# Designing a minibinder for an antibiotic biosynthesis monooxygenase

The target is an antibiotic biosynthesis monooxygenase from Gammaproteobacteria.

Target sequence: MLTIIARPTVDPTQLEKVKAAMLELVMQSRQEEGCLFYELHQDKQQSNRFVFVETWQNKALWKQHMEGEAIRTFNEKISGAIIGFELQEMTKIA

Starting binder: SEEERARELLRALRRARRRASSPEERALIDRVIDAVENDPEQRARILRFYSPPQVNIVLSIFAVFLSDEAEEQ

Computed backbone of the complex, before any changes:
């Protein structure tokens, strides 16, 4: 079981477009093979900072997701609008 | 073109390498540069995540993609 934490920082001038695309990505990703959990969180203090919290059955299925149609469509919609990004691979311990 | 985007990405990766503060970051960047230069399949995968002028998305994602190939710890 794999946990992914993805932390995009969005260009504040494109926030509504990117947020809409992120919501579509969440809906599509939840339907994919191996997706156990997929949530989107918005920072209360800096509204252009988001966190995706994801759980996948294994890393191979997460890699398949990253190369899949939902991510491809998302990347096309948001091209140039992500101004910062961090990603963590984690083990769930509780 | 893919070639033009690849040349731009390599320039951005080399800039990031000069600014890198840790051996681990430099090693990751070197692996990504090698993949872009020498592996057409990986080049195509990497370019899908390139959001110019920054390379943070590319580096963050491919750190995870590559971690299971070199697991020694």
């Amino acid at each position: 079981m794999l946990t992914i934490i993805a932390r995009p920082t969005v260009d504040p001038t494109q926030l509504e477009k990117v947020k809409a695309a992120m919501l579509e990505l969440v809906m599509q990703s939840r339907q994919e093979e191996g997706c156990l959990f997929y949530e989107l969180h918005q920072d209360k203090q800096q509204s252009n900072r988001f966190v995706f919290v994801e759980t996948w059955q294994n890393k191979a299925l997460w890699k398949q997701h990253m190369e899949g149609e939902a991510i491809r469509t998302f990347n096309e919609k948001i091209s140039g609008a992500i101004i910062g990004f961090e990603l963590q691979e984690m083990t769930k311990i509780a | 073109s893919e070639e033009e985007r690849a040349r731009e990405l390599l320039r951005a990766l080399r800039r990031a390498r000069r600014r890198a503060s840790s051996p681990e970051e430099r090693a990751l960047i070197d692996r990504v540069i090698d993949a872009v230069e020498n592996d057409p399949e990986q080049r195509a995968r990497i370019l899908r995540f390139y959001s110019p002028p920054q390379v943070n998305i590319v580096l963050s994602i491919f750190a995870v993609f590559l971690s299971d190939e070199a697991e020694e710890q």

All structures and binding effects described here are predicted by computation, and none has been measured in a laboratory.

## 1. What do I57→F, V64→F and D68→A do to the starting binder?

Prediction: The variant comes out behind, so the starting design remains the running best. On the binder's fourth helix, I57 originally rests against target I82 and F85, V64 against target W62 and E89, and D68 forms a salt bridge with target K63. The variant cannot be placed reliably on the target, so crowding by the new rings is only a guess.

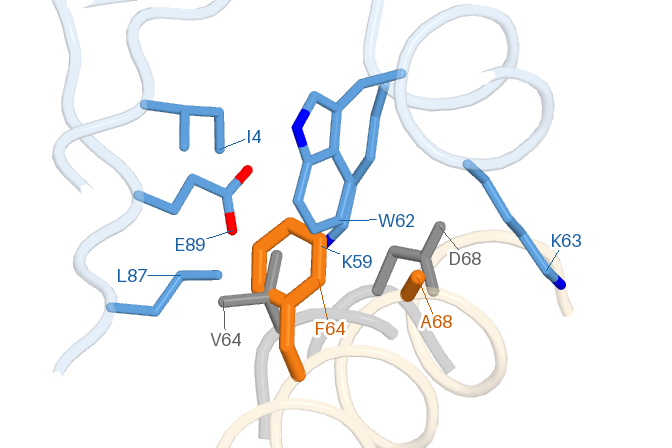
V64→F and D68→A near target K59, W62 and K63, with old side chains gray, new ones orange and target residues blue. Throughout, dashed lines are the polar contacts of just the one model drawn; the text counts only contacts that most of the models share.

## 2. How does F65→W fare?

Prediction: Predicted affinity is much higher, and this becomes the running best. On the fourth helix, F65 lies against target W62, K63 and M66. Tryptophan keeps a backbone hydrogen bond to target K63 and here covers K63, M66 and E67. Its larger ring probably buries more of the target helix, including the nonpolar stems of those charged side chains.

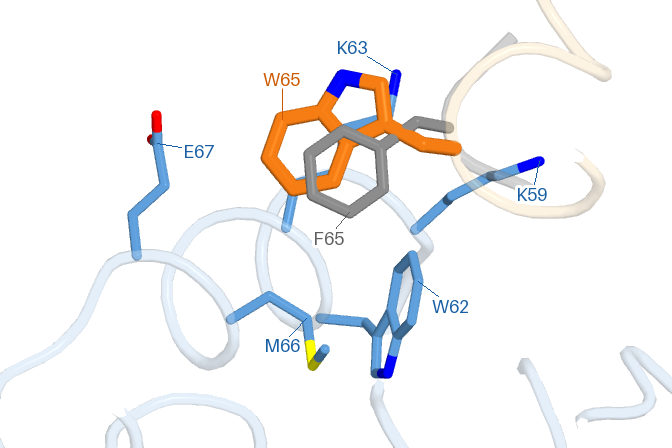
F65→W beside target W62, K63, M66 and E67.

## 3. What follows from Q54→I with V64→I?

Prediction: This pair falls far behind and is dropped. Binder loop residue 54 trades a hydrogen bond to the backbone of target I82 for packing along I82, I83 and G84. Binder I64 touches target W62, L87 and E89 as valine does, but loses the backbone hydrogen bond to K59. The extra carbon may shift the helix, though either substitution could be responsible.

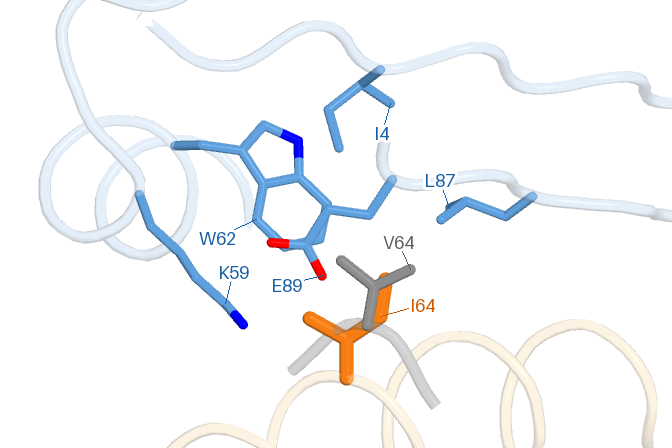
V64→I among target K59, W62, L87 and E89.

## 4. What happens with R45→Y, Q54→T and I61→V?

Prediction: Modelled affinity is much lower, and the running best stands. On the binder's third helix, Y45 still touches target E67 but cannot keep arginine's salt bridge. Binder T54 only grazes target I82, and V61, on the fourth helix, holds target M66 but no longer reaches F85. Thinner hydrophobic packing is one plausible cause.

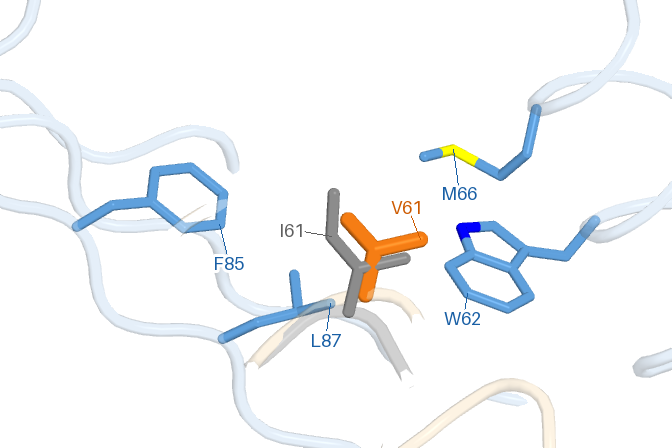
I61→V facing target W62, M66, F85 and L87.

## 5. Where do F49→L and I57→R leave the design?

Prediction: It comes out behind, and neither substitution is kept. The third helix's F49 sits against target M66 and I71, whereas leucine merely brushes M66 and N75. Binder R57 stays on target F85 and hydrogen-bonds to N75, but leaves I82. The new polar bond seemingly fails to repay the lost nonpolar contact.

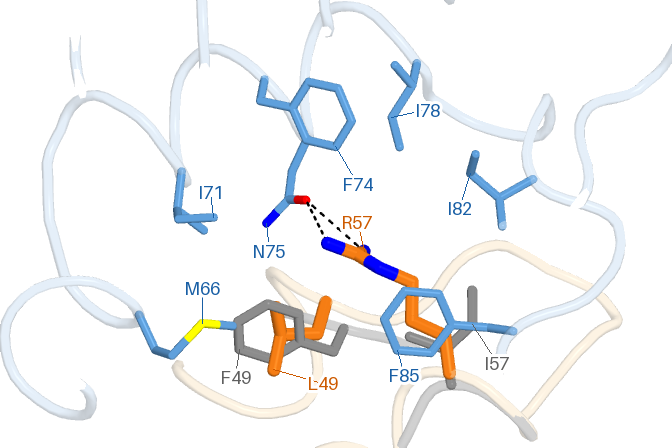
I57→R and F49→L near target M66, I71, N75, I82 and F85.

## 6. What is the effect of R45→L with A70→L?

Prediction: Predicted affinity is higher, and both substitutions join the running best. Binder L45 lies against target E67 without the salt bridge, while L70, on the fourth helix, makes no lasting target contact. Elsewhere, binder R48 gains contact with target R72 and N75, and binder D68 moves its salt bridge from target K63 to K59. The charge at position 45 looks dispensable, but neither leucine can be credited alone.

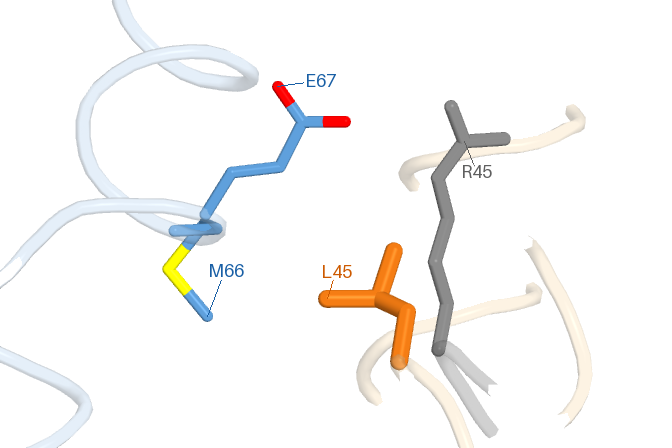
R45→L beside target M66 and E67.

## 7. How do F49→L and W65→F compare with the running best?

Prediction: They finish far behind and are discarded. Binder L49 only skims target M66, I71 and N75, where phenylalanine packs. Binder W65 by now spans target W62, K63, M66 and E67, and reverting it gives up E67. Binder I61 also loses target F85 and L87, suggesting that the two large aromatics help seat their neighbour.

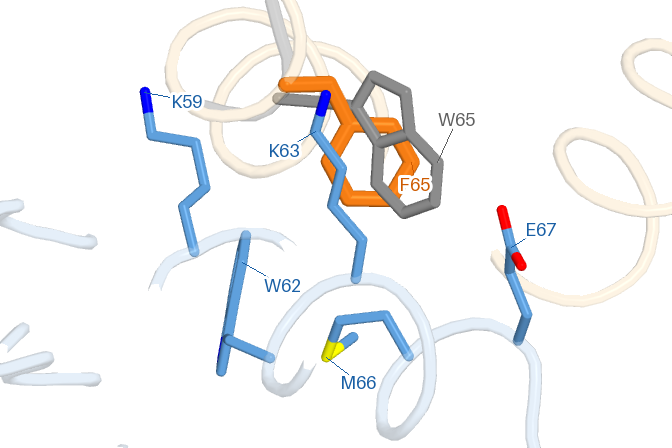
W65→F against target W62, K63, M66 and E67.

## 8. What comes of F49→H, Q54→E and I61→M?

Prediction: Computed affinity is much lower, so the running best is unchanged. Binder H49 hydrogen-bonds to target N75 and the M66 backbone but loses I71. Binder E54 lacks glutamine's bond to target I82, and M61 retains target M66 without F85 or L87. Hydrogen bonds may be a poor exchange for packing on this largely nonpolar patch.

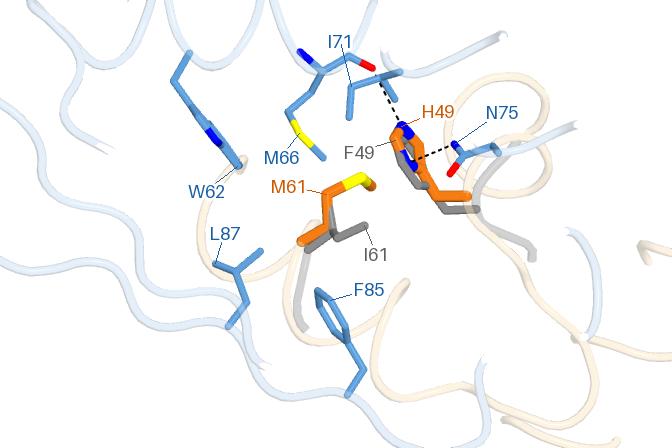
F49→H and I61→M near target M66, I71, N75, F85 and L87.

## 9. How does the binder respond to V55→P, S60→Q and E72→A?

Prediction: The variant comes out ahead, and all three fourth-helix substitutions are carried forward. Where binder S60 touches only target F85, the longer glutamine adds E86 and a hydrogen bond to the L87 backbone. Exposed strand backbone is a natural partner for an amide, which may explain the gain even as binder Q54 loses its bond to target I82. Binder positions 55 and 72 have no steady target contact before or after, but could contribute indirectly.

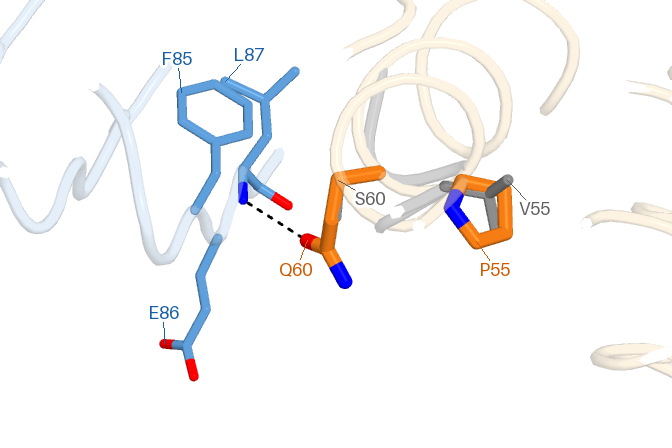
S60→Q and V55→P with target F85, E86 and L87.

## 10. What about R48→K with Q60→R?

Prediction: Expected affinity is much lower, and the pair is set aside. The third helix's R48 engages target E67, G68, R72 and N75, while lysine hardly reaches E67. Binder R60 keeps target F85 but loses E86 and the L87 backbone bond. The binder also shifts on the target, making the cause hard to assign.

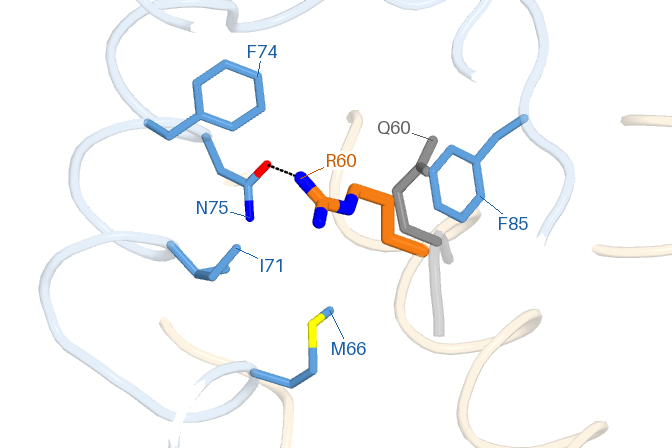
Q60→R near target M66, I71, N75 and F85, with the old binder laid onto the new pose.

## 11. What do I61→K and V64→L bring?

Prediction: The variant lands far behind and is not kept. In the running best, I61 meets target M66, F85 and L87, and V64 meets target W62, L87 and E89. No dependable arrangement emerges for the variant, so its contacts are unknown. A buried charge at 61 or excess bulk at 64 could be the trouble.

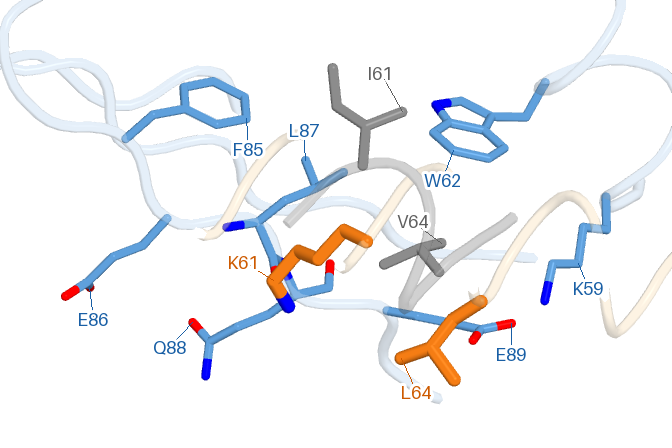
I61→K and V64→L laid onto the earlier design's pose, near target W62, F85, L87 and E89.

## 12. How do I57→M, I61→Y and W65→R play out?

Prediction: Predicted affinity ends up much lower, leaving the running best in place. Binder M57 preserves contact with target I82 and F85. Binder Y61 gains target W62 and a hydrogen bond to E67 but loses F85, and R65 replaces tryptophan's broad packing with a salt bridge to target E67. Binder F49 also slips off target I71 and N75. The lost packing probably outweighs the new polar pairings.

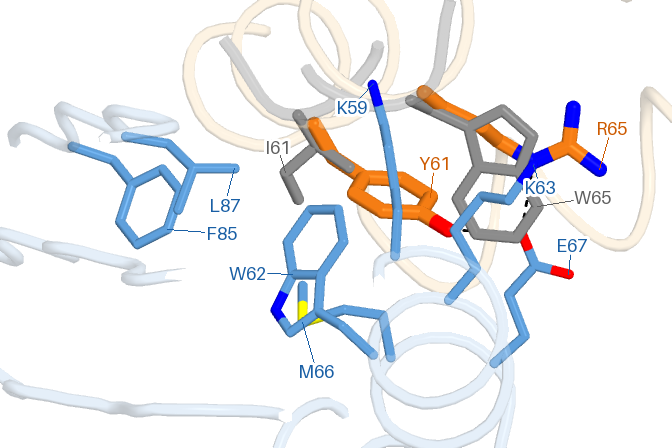
I61→Y and W65→R among target W62, M66, E67, F85 and L87.

## 13. What does F49→I do alone?

Prediction: It puts the design far behind, so phenylalanine stays. Of its target partners M66, I71 and N75, isoleucine keeps only a faint touch on N75. Binder L45 and R48 lose contacts too. Hydrophobicity alone appears insufficient here, and the flat ring's reach may anchor the third helix.

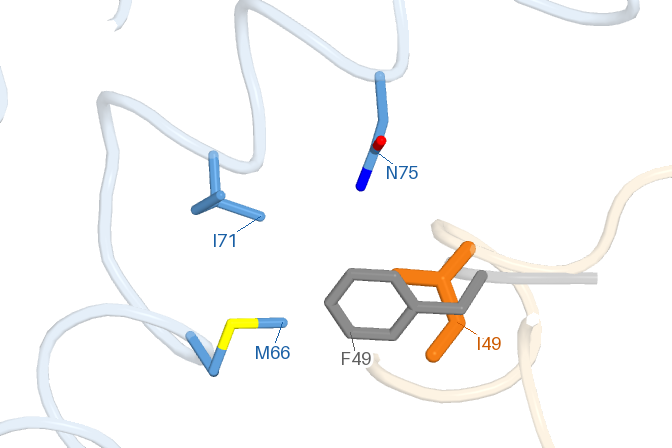
F49→I facing target M66, I71 and N75.

## 14. What results from Q60→K, V64→F and S67→L?

Prediction: Modelled affinity is much lower, and none is adopted. The new side chains remove the binder's Q60 amide, which bonds to target L87, and its S67 hydroxyl, which bonds to target K59 and E89, while enlarging position 64. The variant's placement is too uncertain for contacts to explain the result.

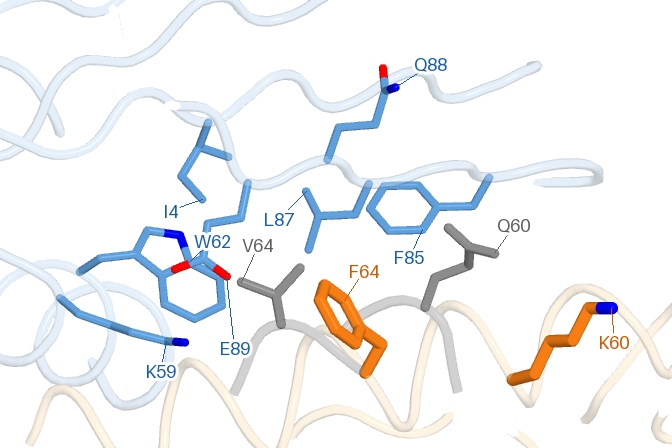
V64→F and Q60→K laid onto the earlier design's pose, near target W62, F85, L87 and E89.

## 15. Where does R48→Q place the binder?

Prediction: It comes out about level, and the running best keeps arginine. Glutamine gives up the hydrogen bonds to the backbone of target E67 and G68 and only brushes R72 and N75. Those contacts apparently add little overall, perhaps because water competes for the same polar groups.

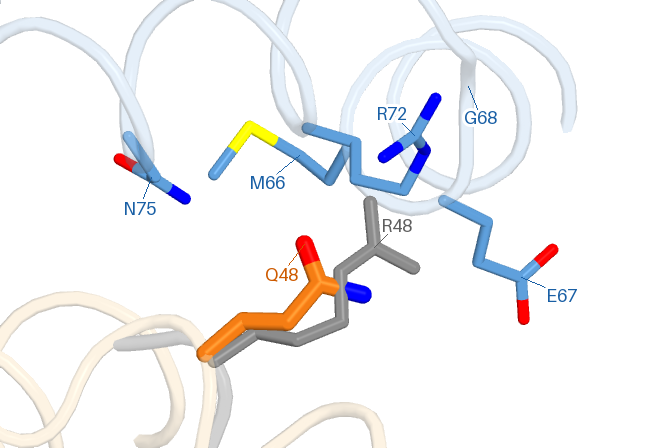
R48→Q near target E67, G68, R72 and N75.

## 16. How does V64→S turn out?

Prediction: Computed affinity is much lower, and valine is retained. Serine still touches target W62 and adds side-chain hydrogen bonds to K59 and E89, but loses L87. Binder I61 also leaves target F85 and L87. Valine's methyl groups likely complete a nonpolar cluster in a way that a hydroxyl cannot.

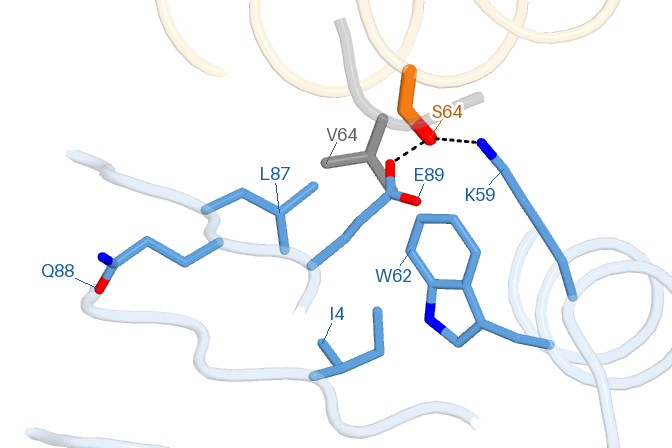
V64→S among target K59, W62, L87 and E89.

## What does this target want from a binder?

The best design overall is variant 9, far ahead of the start in the prediction and with a confidently modelled interface. It carries R45→L, V55→P, S60→Q, F65→W, A70→L and E72→A.

Final binder: SEEERARELLRALRRARRRASSPEERALIDRVIDAVENDPEQRALILRFYSPPQPNIVLQIFAVWLSDELEAQ

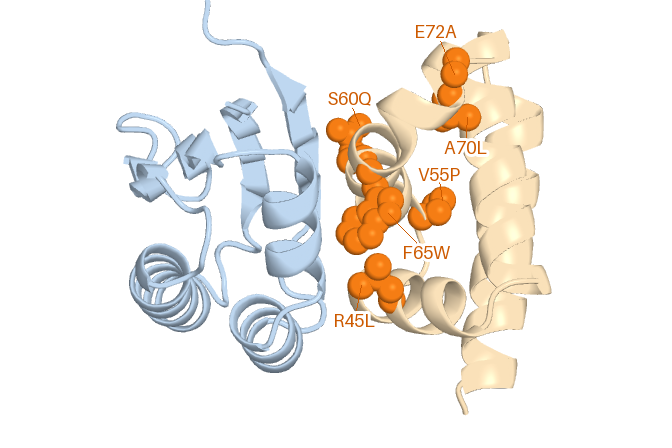
The final complex, with the target pale blue, the binder pale orange and side chains that differ from the start as orange spheres.

The predictions favor two binder aromatics against the target's helices: F49 on target M66, I71 and N75, and W65 across target W62, K63, M66 and E67. They also favor a compact, nonpolar V64 beside target W62 and L87. Single substitutions support all three choices.

Along the target's F85 strand, they favor the binder's nonpolar I57 and I61, plus Q60 reaching the target backbone, although these positions are only changed in combination. Arginine appears optional at binder positions 45 and 48.

The predictions argue against aliphatic replacements for binder F49, a smaller ring at 65 and serine at 64. Variants that enlarge 64 or put a positive charge at 57, 60, 61 or 65 also trail, always alongside other substitutions. Above all, they favor keeping the central nonpolar packing over trading it for extra hydrogen bonds or salt bridges.